# Fitting a helical minibinder to holo-[acyl-carrier-protein] synthase

How does a small protein cover a greasy patch that is surrounded by charge? This site on holo-[acyl-carrier-protein] synthase from Cyanobacteriota presents leucine, isoleucine and methionine side chains among lysine, arginine and glutamate. A binder has to shield the hydrocarbon from water while leaving the charged groups either solvated or suitably paired.

The target sequence: MIIDIQRQIYQSLSKSQAQNLGVVGQGIYLVEIDKFQMLRNILGESFEQRCFTEGERGHSFSGTRRLQFFAGRWAAKEAVVKAMERSRIPENSWLEIEIPKKATGEPSVLLTGEVKTIAQQLGIKRWLLSISHTSSYAVASAIALSS

The starting binder, 90 residues in three helices: DEEVEETLDSIIYKAKTLLMEMPLEAMDAPSDLIDVFKETMEEFFALVQELNETDDEEEKEEIKEELEELREELEESLEDIKEAYEKLKQ

Predicted starting complex, target first:
């Protein structure tokens, strides 16, 4: 076991060193679901329409499940923005960052408009994205890769 | 109207930034102020819809003046919420 762990670490470091030039950026973002619910209540239906695409809003989820879903998508969008550095991203670009579900079930990143142009200028070719939920929090991790 | 849409996006972004950074416990204290912001936002949205449905240029200009007044009220409301929050910090 110890030898296998050491071998795995060594192989991971070797791959990381060979691919270090491929990581453009990374971000992690945590959302308190109760605060997300309050924000949605204050801003109403316009909040969802202005922050989530039609594709993201097209689910039949309701109640707590819908809240967790959108809190997760929000966390993912914020993580993507962090990975690209927020100062580069316009305030009104939330619809240009979509987090669709692949046919295989995992979330992915789809960029459009000005955000897509910025990602191309940064050399970003693909994303690694993870989203997790508890009853109280949603968290997402995004890694921007040049290859 | 692009200027109106940009104004709305800026207000939403500022509200998101302020409210998501507040501790959840602190939000109870300024709840009346948050209700005022919500009501003013609803009024703003209603006028934006009216602007989009109006063809008369004089009426459009009147609605835009009202939207600018509501914009100022929304900005003041956010500042009031922020000040109430800052007073609760220990």
């Amino acid at each position: 076991m110890i030898i296998d762990i050491q071998r795995q670490i060594y192989q991971s470091l070797s791959k990381s060193q060979a691919q270090n030039l491929g990581v453009v950026g990374q971000g992690i973002y945590l959302v308190e679901i109760d605060k997300f619910q309050m924000l949605r209540n204050i801003l109403g239906e316009s909040f969802e329409q202005r922050c989530f695409t039609e594709g993201e809003r097209g689910h039949s989820f309701s109640g707590t499940r819908r809240l967790q879903f959108f809190a997760g998508r929000w966390a993912a969008k914020e993580a993507v923005v962090k990975a690209m550095e927020r100062s580069r991203i316009p305030e009104n670009s939330w619809l240009e960052i979509e987090i669709p579900k692949k046919a295989t079930g995992e979330p992915s990143v789809l960029l459009t408009g000005e955000v897509k142009t910025i990602a191309q200028q940064l050399g970003i070719k693909r994303w690694l994205l993870s989203i997790s939920h508890t009853s109280s929090y949603a968290v997402a991790s995004a890694i921007a890769l040049s290859s | 109207d692009e200027e109106v849409e940009e104004t709305l996006d800026s207000i939403i972004y500022k509200a998101k930034t302020l409210l998501m950074e507040m501790p959840l416990e602190a939000m109870d204290a300024p709840s009346d102020l948050i209700d005022v912001f919500k009501e003013t936002m609803e009024e703003f949205f209603a006028l934006v819809q009216e602007l989009n449905e109006t063809d008369d240029e004089e009426e459009k200009e009147e609605i835009k003046e009202e939207l600018e007044e509501l914009r100022e009220e929304l900005e003041e409301s956010l500042e009031d919420i922020k000040e109430a929050y800052e007073k609760l910090k220990q």

All structures and outcomes here are computed, so each verdict reflects a predicted interface score and no measurement of affinity.

In the starting model, the binder's first two helices lie across the target's Met38, Leu39 and Ile42, reaching target Lys35 at one end and target Arg50 at the other. Each candidate makes one substitution in the incumbent, the best design so far, and is compared with it.

## The third helix and the Arg50 edge

What does R71K do in the binder's third helix? The score is essentially unmoved. Neither arginine nor lysine keeps up a contact with the target here, and both are positive, so the interface has little reason to notice. The starting design remains the incumbent.

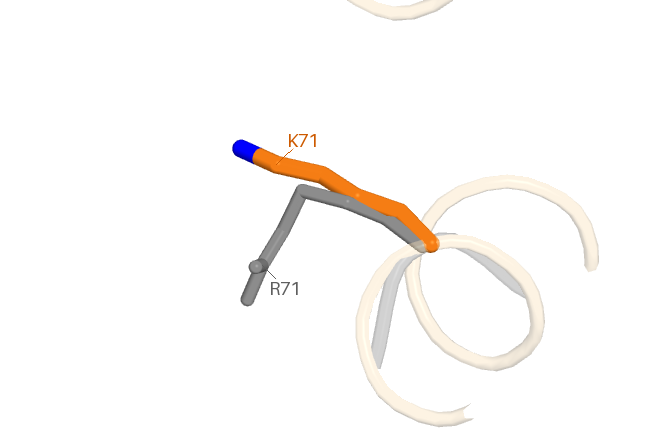
R71K, with no target residue near enough to draw; close-ups show the old side chain in gray, the new one in orange and target residues in blue. Each close-up shows one of several predicted models, with close polar atoms joined by dashes; a bond that most other predictions lack is treated as absent in the text.

How does D9A fare on the first helix? It is predicted to be harmless, but brings no gain and is not kept. Binder Asp9 forms a salt bridge with target Arg50 and rests against target Asn92. Alanine keeps only the Asn92 contact, while binder Ile12 picks up target Leu43. The bridge may be worth little, as is common where water competes for the charges, or the new packing may offset its loss.

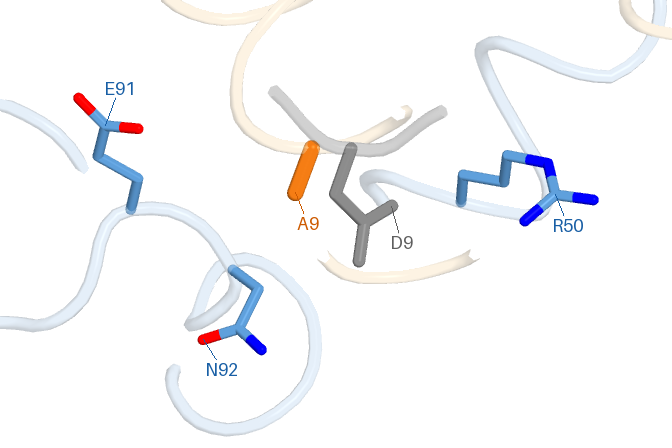
D9A beside target Arg50, Glu91 and Asn92.

## Around the target's Ile42, and away from it

What follows from K38I on the second helix? Predicted affinity falls. Binder Lys38 lies against target Ile42, whereas the isoleucine candidate cannot be placed reliably on the target. Lysine offers a long, flexible run of carbons with a tip that is comfortable in water, and a short, branched side chain may be unable to imitate that.

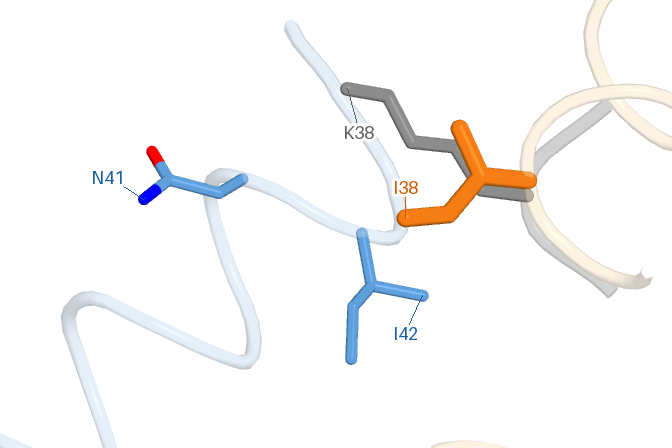
K38I with target Asn41 and Ile42.

Does L19N, on the first helix, change the picture? This candidate scores far below the incumbent. Binder Leu19 nestles against target Leu39 and Ile42, and with asparagine no trustworthy model of the complex emerges. The two side chains are broadly similar in size, so polarity is the likely problem: an amide among hydrocarbons gives up its hydrogen bonds to water and gets none back.

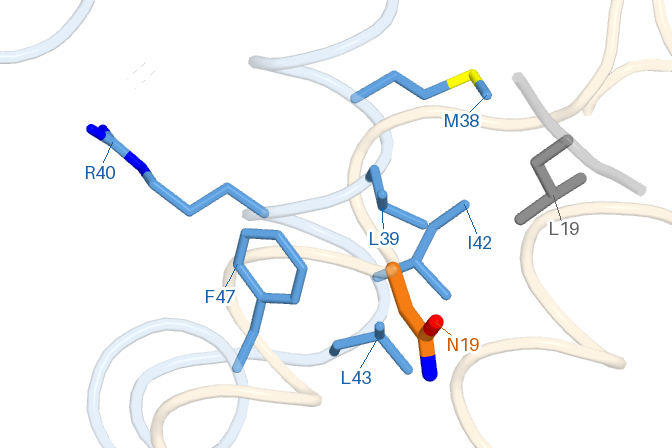
L19N, laid onto the earlier design's pose, among target Met38, Leu39, Arg40, Ile42, Leu43 and Phe47.

And I34V, on the second helix? It is predicted to diminish binding. Binder Ile34 also touches target Ile42, but the valine candidate's placement is uncertain. Valine is still hydrophobic and just one carbon smaller, which suggests that reach matters at this position.

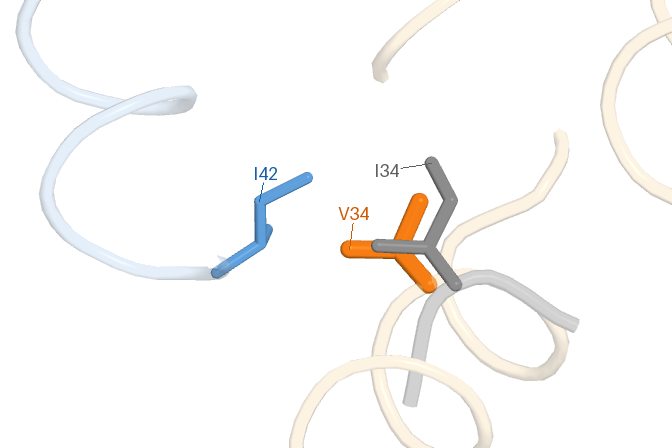
I34V next to target Ile42.

What about K89R, near the end of the third helix? It scores level with the incumbent and is left behind. The positive charge is preserved, and neither side chain has a lasting partner on the target.

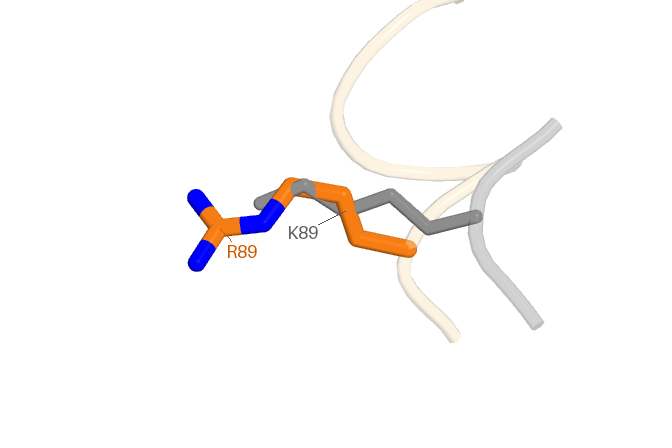
K89R, with no target residue close enough to be shown.

How does the second helix take F37Y? The candidate is inferior by the score. Binder Phe37 presses on target Ile42, while the tyrosine version yields no dependable arrangement of the two proteins. The only addition is a hydroxyl, which may be too polar or too bulky for these surroundings.

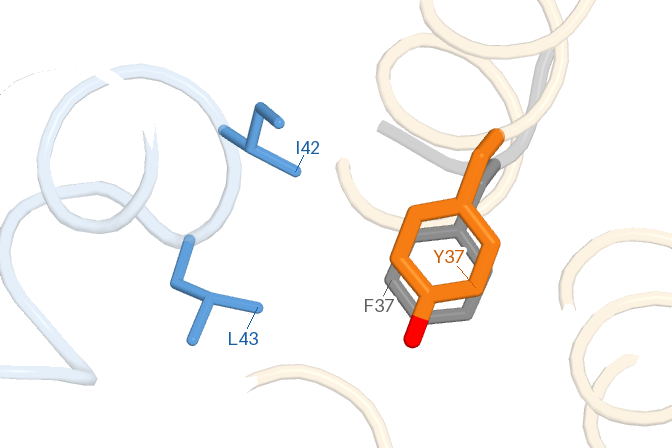
F37Y facing target Ile42 and Leu43.

## Along the binder's second helix

What happens with M27Y? Predicted affinity rises, and this candidate becomes the incumbent. Binder Met27 lies against target Lys35 and Met38. Tyr27 keeps both and extends to target Ile42, although binder Met20 stops packing against Lys35. A broad, rigid ring plausibly covers this stretch of target helix better than a slender methionine. Tyr27 is carried forward.

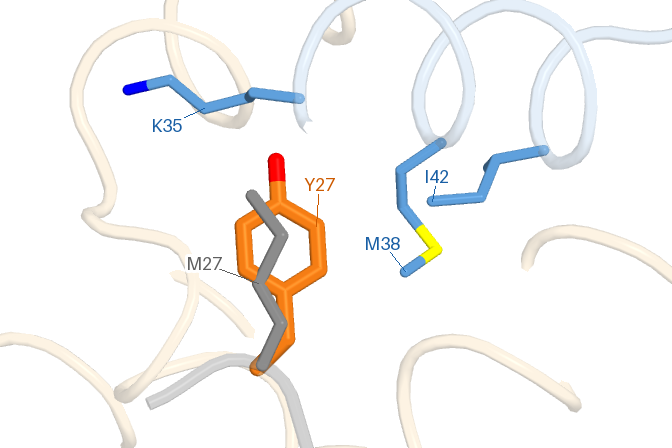
M27Y with target Lys35, Met38 and Ile42.

With Tyr27 in place, how does F37Y fare? It again scores below the incumbent, and this time the contacts can be compared. Binder Phe37 touches target Ile42 and Leu43, but Tyr37 retains only Ile42. Elsewhere, binder Met20 gains target Tyr29 and binder Lys16 loses target Leu39. The hydroxyl seems to disturb how the ring sits on the nonpolar patch, which would fit the result in both backgrounds.

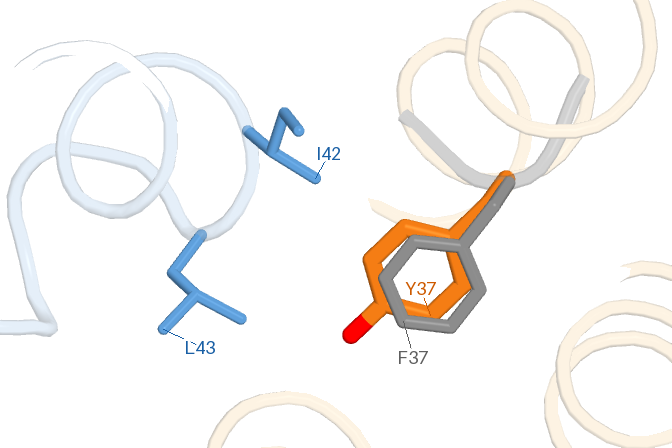
F37Y in the Tyr27 design, beside target Ile42 and Leu43.

Does the charge reversal E43K register? The prediction is about the same, so the incumbent stands. Binder position 43 holds no persistent target contact as glutamate or as lysine. Packing appears elsewhere, with binder Ile12, Met20 and Lys38 meeting target Ser46, Lys35 and Asn41 respectively, a reminder that added contacts need not improve a score.

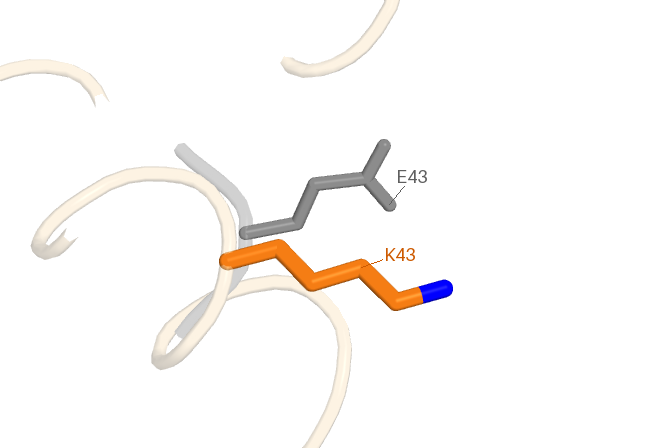
E43K, with no target residue within drawing range.

## The rim of the interface

What does S10A bring to the first helix? It is neutral by the score and is not adopted. Binder Ser10 has no regular contact with the target, and alanine only grazes target Asn92. Alanine generally suits a helix, but no benefit shows here, even with binder Ile12 now meeting target Ser46.

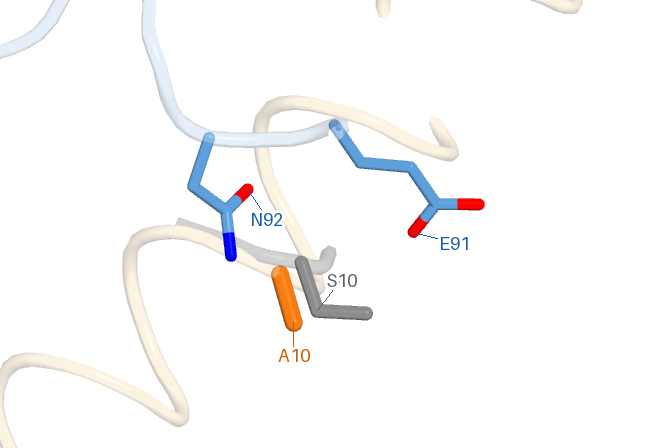
S10A near target Glu91 and Asn92.

One turn along, what is the effect of Y13T? Predicted affinity holds steady, and the incumbent keeps its tyrosine. Binder Tyr13 leans on target Glu91 and Trp94, while threonine reaches only Glu91. Binder Ile12 gains target Leu43, binder Lys38 gains target Asn41, and binder Lys16 loses target Leu39. The ring's contact with Trp94 appears dispensable, or is offset by these shifts.

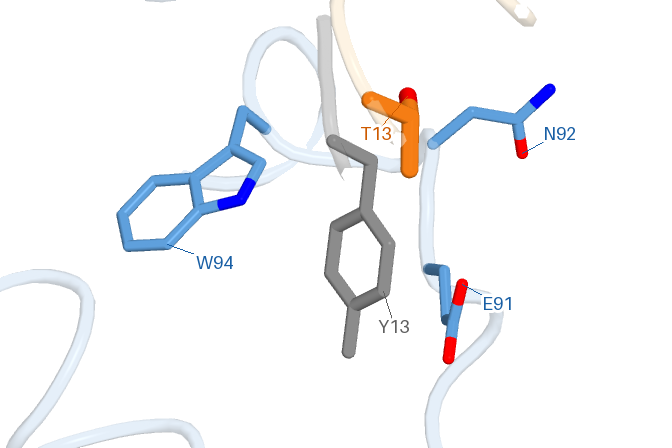
Y13T with target Glu91, Asn92 and Trp94.

How does L24F do at the start of the second helix? It is predicted to be harmful. Binder Leu24 rests on target Lys35, and phenylalanine touches target Asp34 and Met38 as well. The contacts alone do not explain the drop, though a large ring may fit awkwardly beside charged side chains.

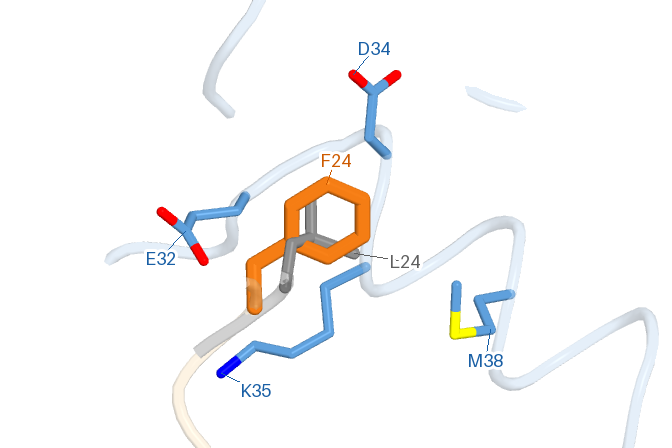
L24F among target Glu32, Asp34, Lys35 and Met38.

At the opposite end of the site, does L8M matter? The score hardly changes, and leucine stays. On the binder's first helix, Leu8 and Met8 both lie against target Arg50. Either presumably supplies enough nonpolar surface for the arginine to rest on.

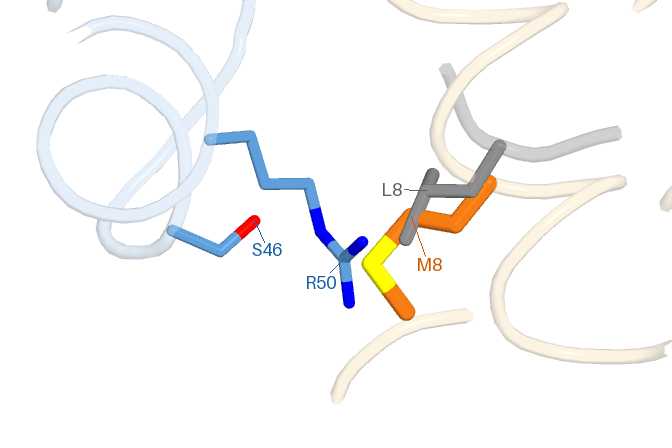
L8M beside target Ser46 and Arg50.

## The target's helical face, from Lys35 to Gln49

What comes of Y27R? Predicted affinity falls relative to the incumbent. Binder Tyr27 spans target Lys35, Met38 and Ile42, whereas arginine settles on nothing in the target. Binder Ile12 gains target Leu43 and binder Met20 regains its packing with target Lys35, without making up the difference. Arginine probably prefers water to a largely nonpolar surface beside a positive lysine.

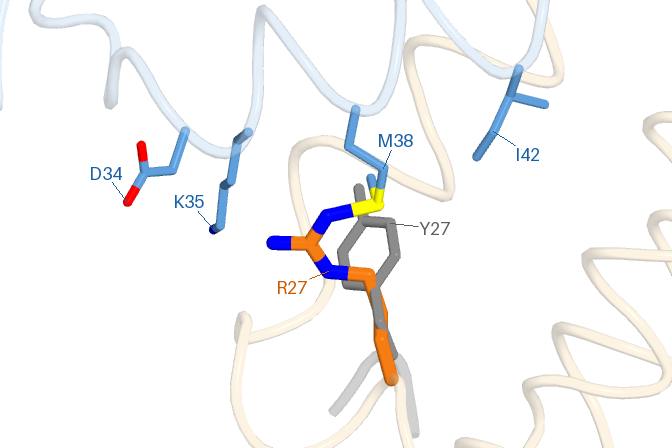
Y27R with target Asp34, Lys35, Met38 and Ile42.

Where does K38Y land? It is far inferior by the score. Binder Lys38 rests against target Ile42, but with tyrosine the complex is too uncertain for its contacts to be read. Since isoleucine also scores poorly here, the position may need lysine's flexibility, its charge or both. These substitutions cannot separate the two.

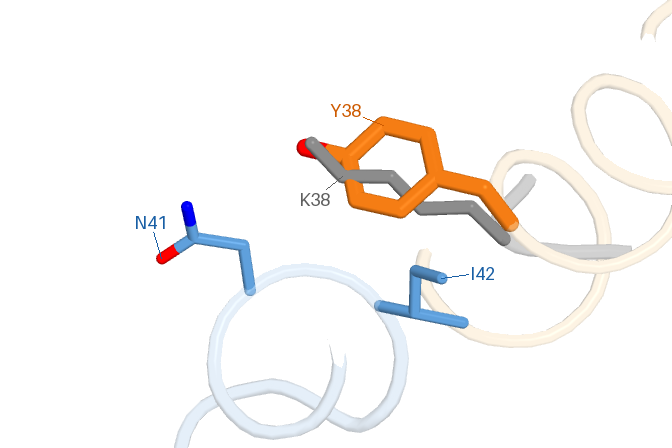
K38Y next to target Asn41 and Ile42.

What does F45W do, farther along the second helix? It is predicted to boost binding greatly, and the candidate becomes the incumbent. Binder Phe45 touches only target Ser46, while Trp45 spreads across target Glu45, Ser46 and Gln49. The first helix gains too, with binder Glu5 packing against target Arg50 and binder Ile12 against target Leu43 and Ser46. Those Ile12 contacts also turn up individually in neutral candidates, so the wider coverage of the indole ring is the likelier cause. Even polar residues have carbon atoms for a ring to lie on.

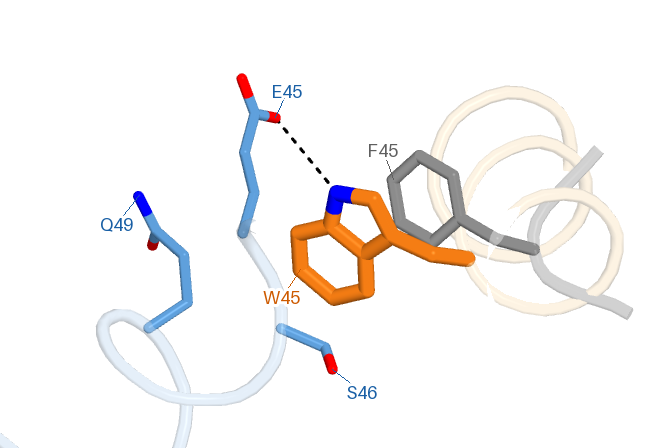
F45W against target Glu45, Ser46 and Gln49.

## What this target wants from a binder

The best design overall carries M27Y and F45W. It scores far above the start, and its interface is modelled with confidence.

Its sequence: DEEVEETLDSIIYKAKTLLMEMPLEAYDAPSDLIDVFKETMEEFWALVQELNETDDEEEKEEIKEELEELREELEESLEDIKEAYEKLKQ

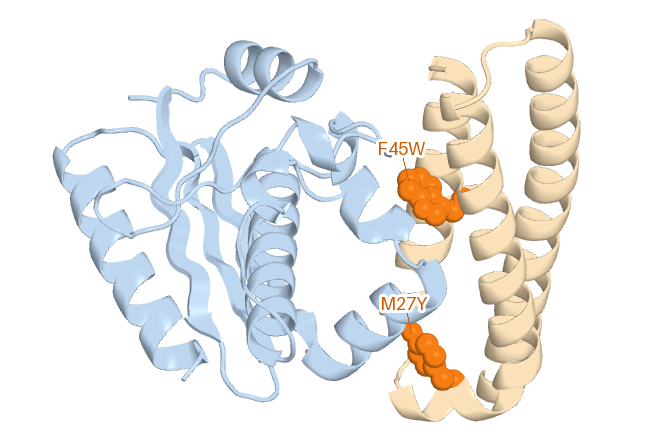
The whole final complex, with the target in pale blue, the binder in pale orange and the side chains changed by M27Y and F45W as orange spheres.

The predictions favor a closely fitted hydrophobic center, with binder Leu19, Ile34 and Phe37 gathered over target Leu39, Ile42 and Leu43. Beside them, binder Lys38 lies along target Asn41 and Ile42 and is preferred to both a branched and an aromatic replacement.

They also favor aromatic rings on either side of that center. Tryptophan at binder position 45 gives the large gain, and tyrosine at position 27 a smaller one. In the final model Tyr27 touches only target Met38, so its earlier reach to Ile42 may not be the essential feature.

Around the rim, the predictions tolerate the individual changes at binder positions 8, 9, 10 and 13, as they do those off the interface at 43, 71 and 89. The final model also has salt bridges from binder Glu5 to target Arg50 and from binder Lys16 to target Glu78, plus backbone hydrogen bonds from binder Met20 and Met22 to target Lys35. No substitution tests their worth.

What the predictions disfavor is added polarity at binder positions 19 and 37, a shorter side chain at 34, arginine at 27, and the assumption that a ring is welcome everywhere. Aromatic surface is predicted to help at 27 and 45, but to hurt at 24 and 38.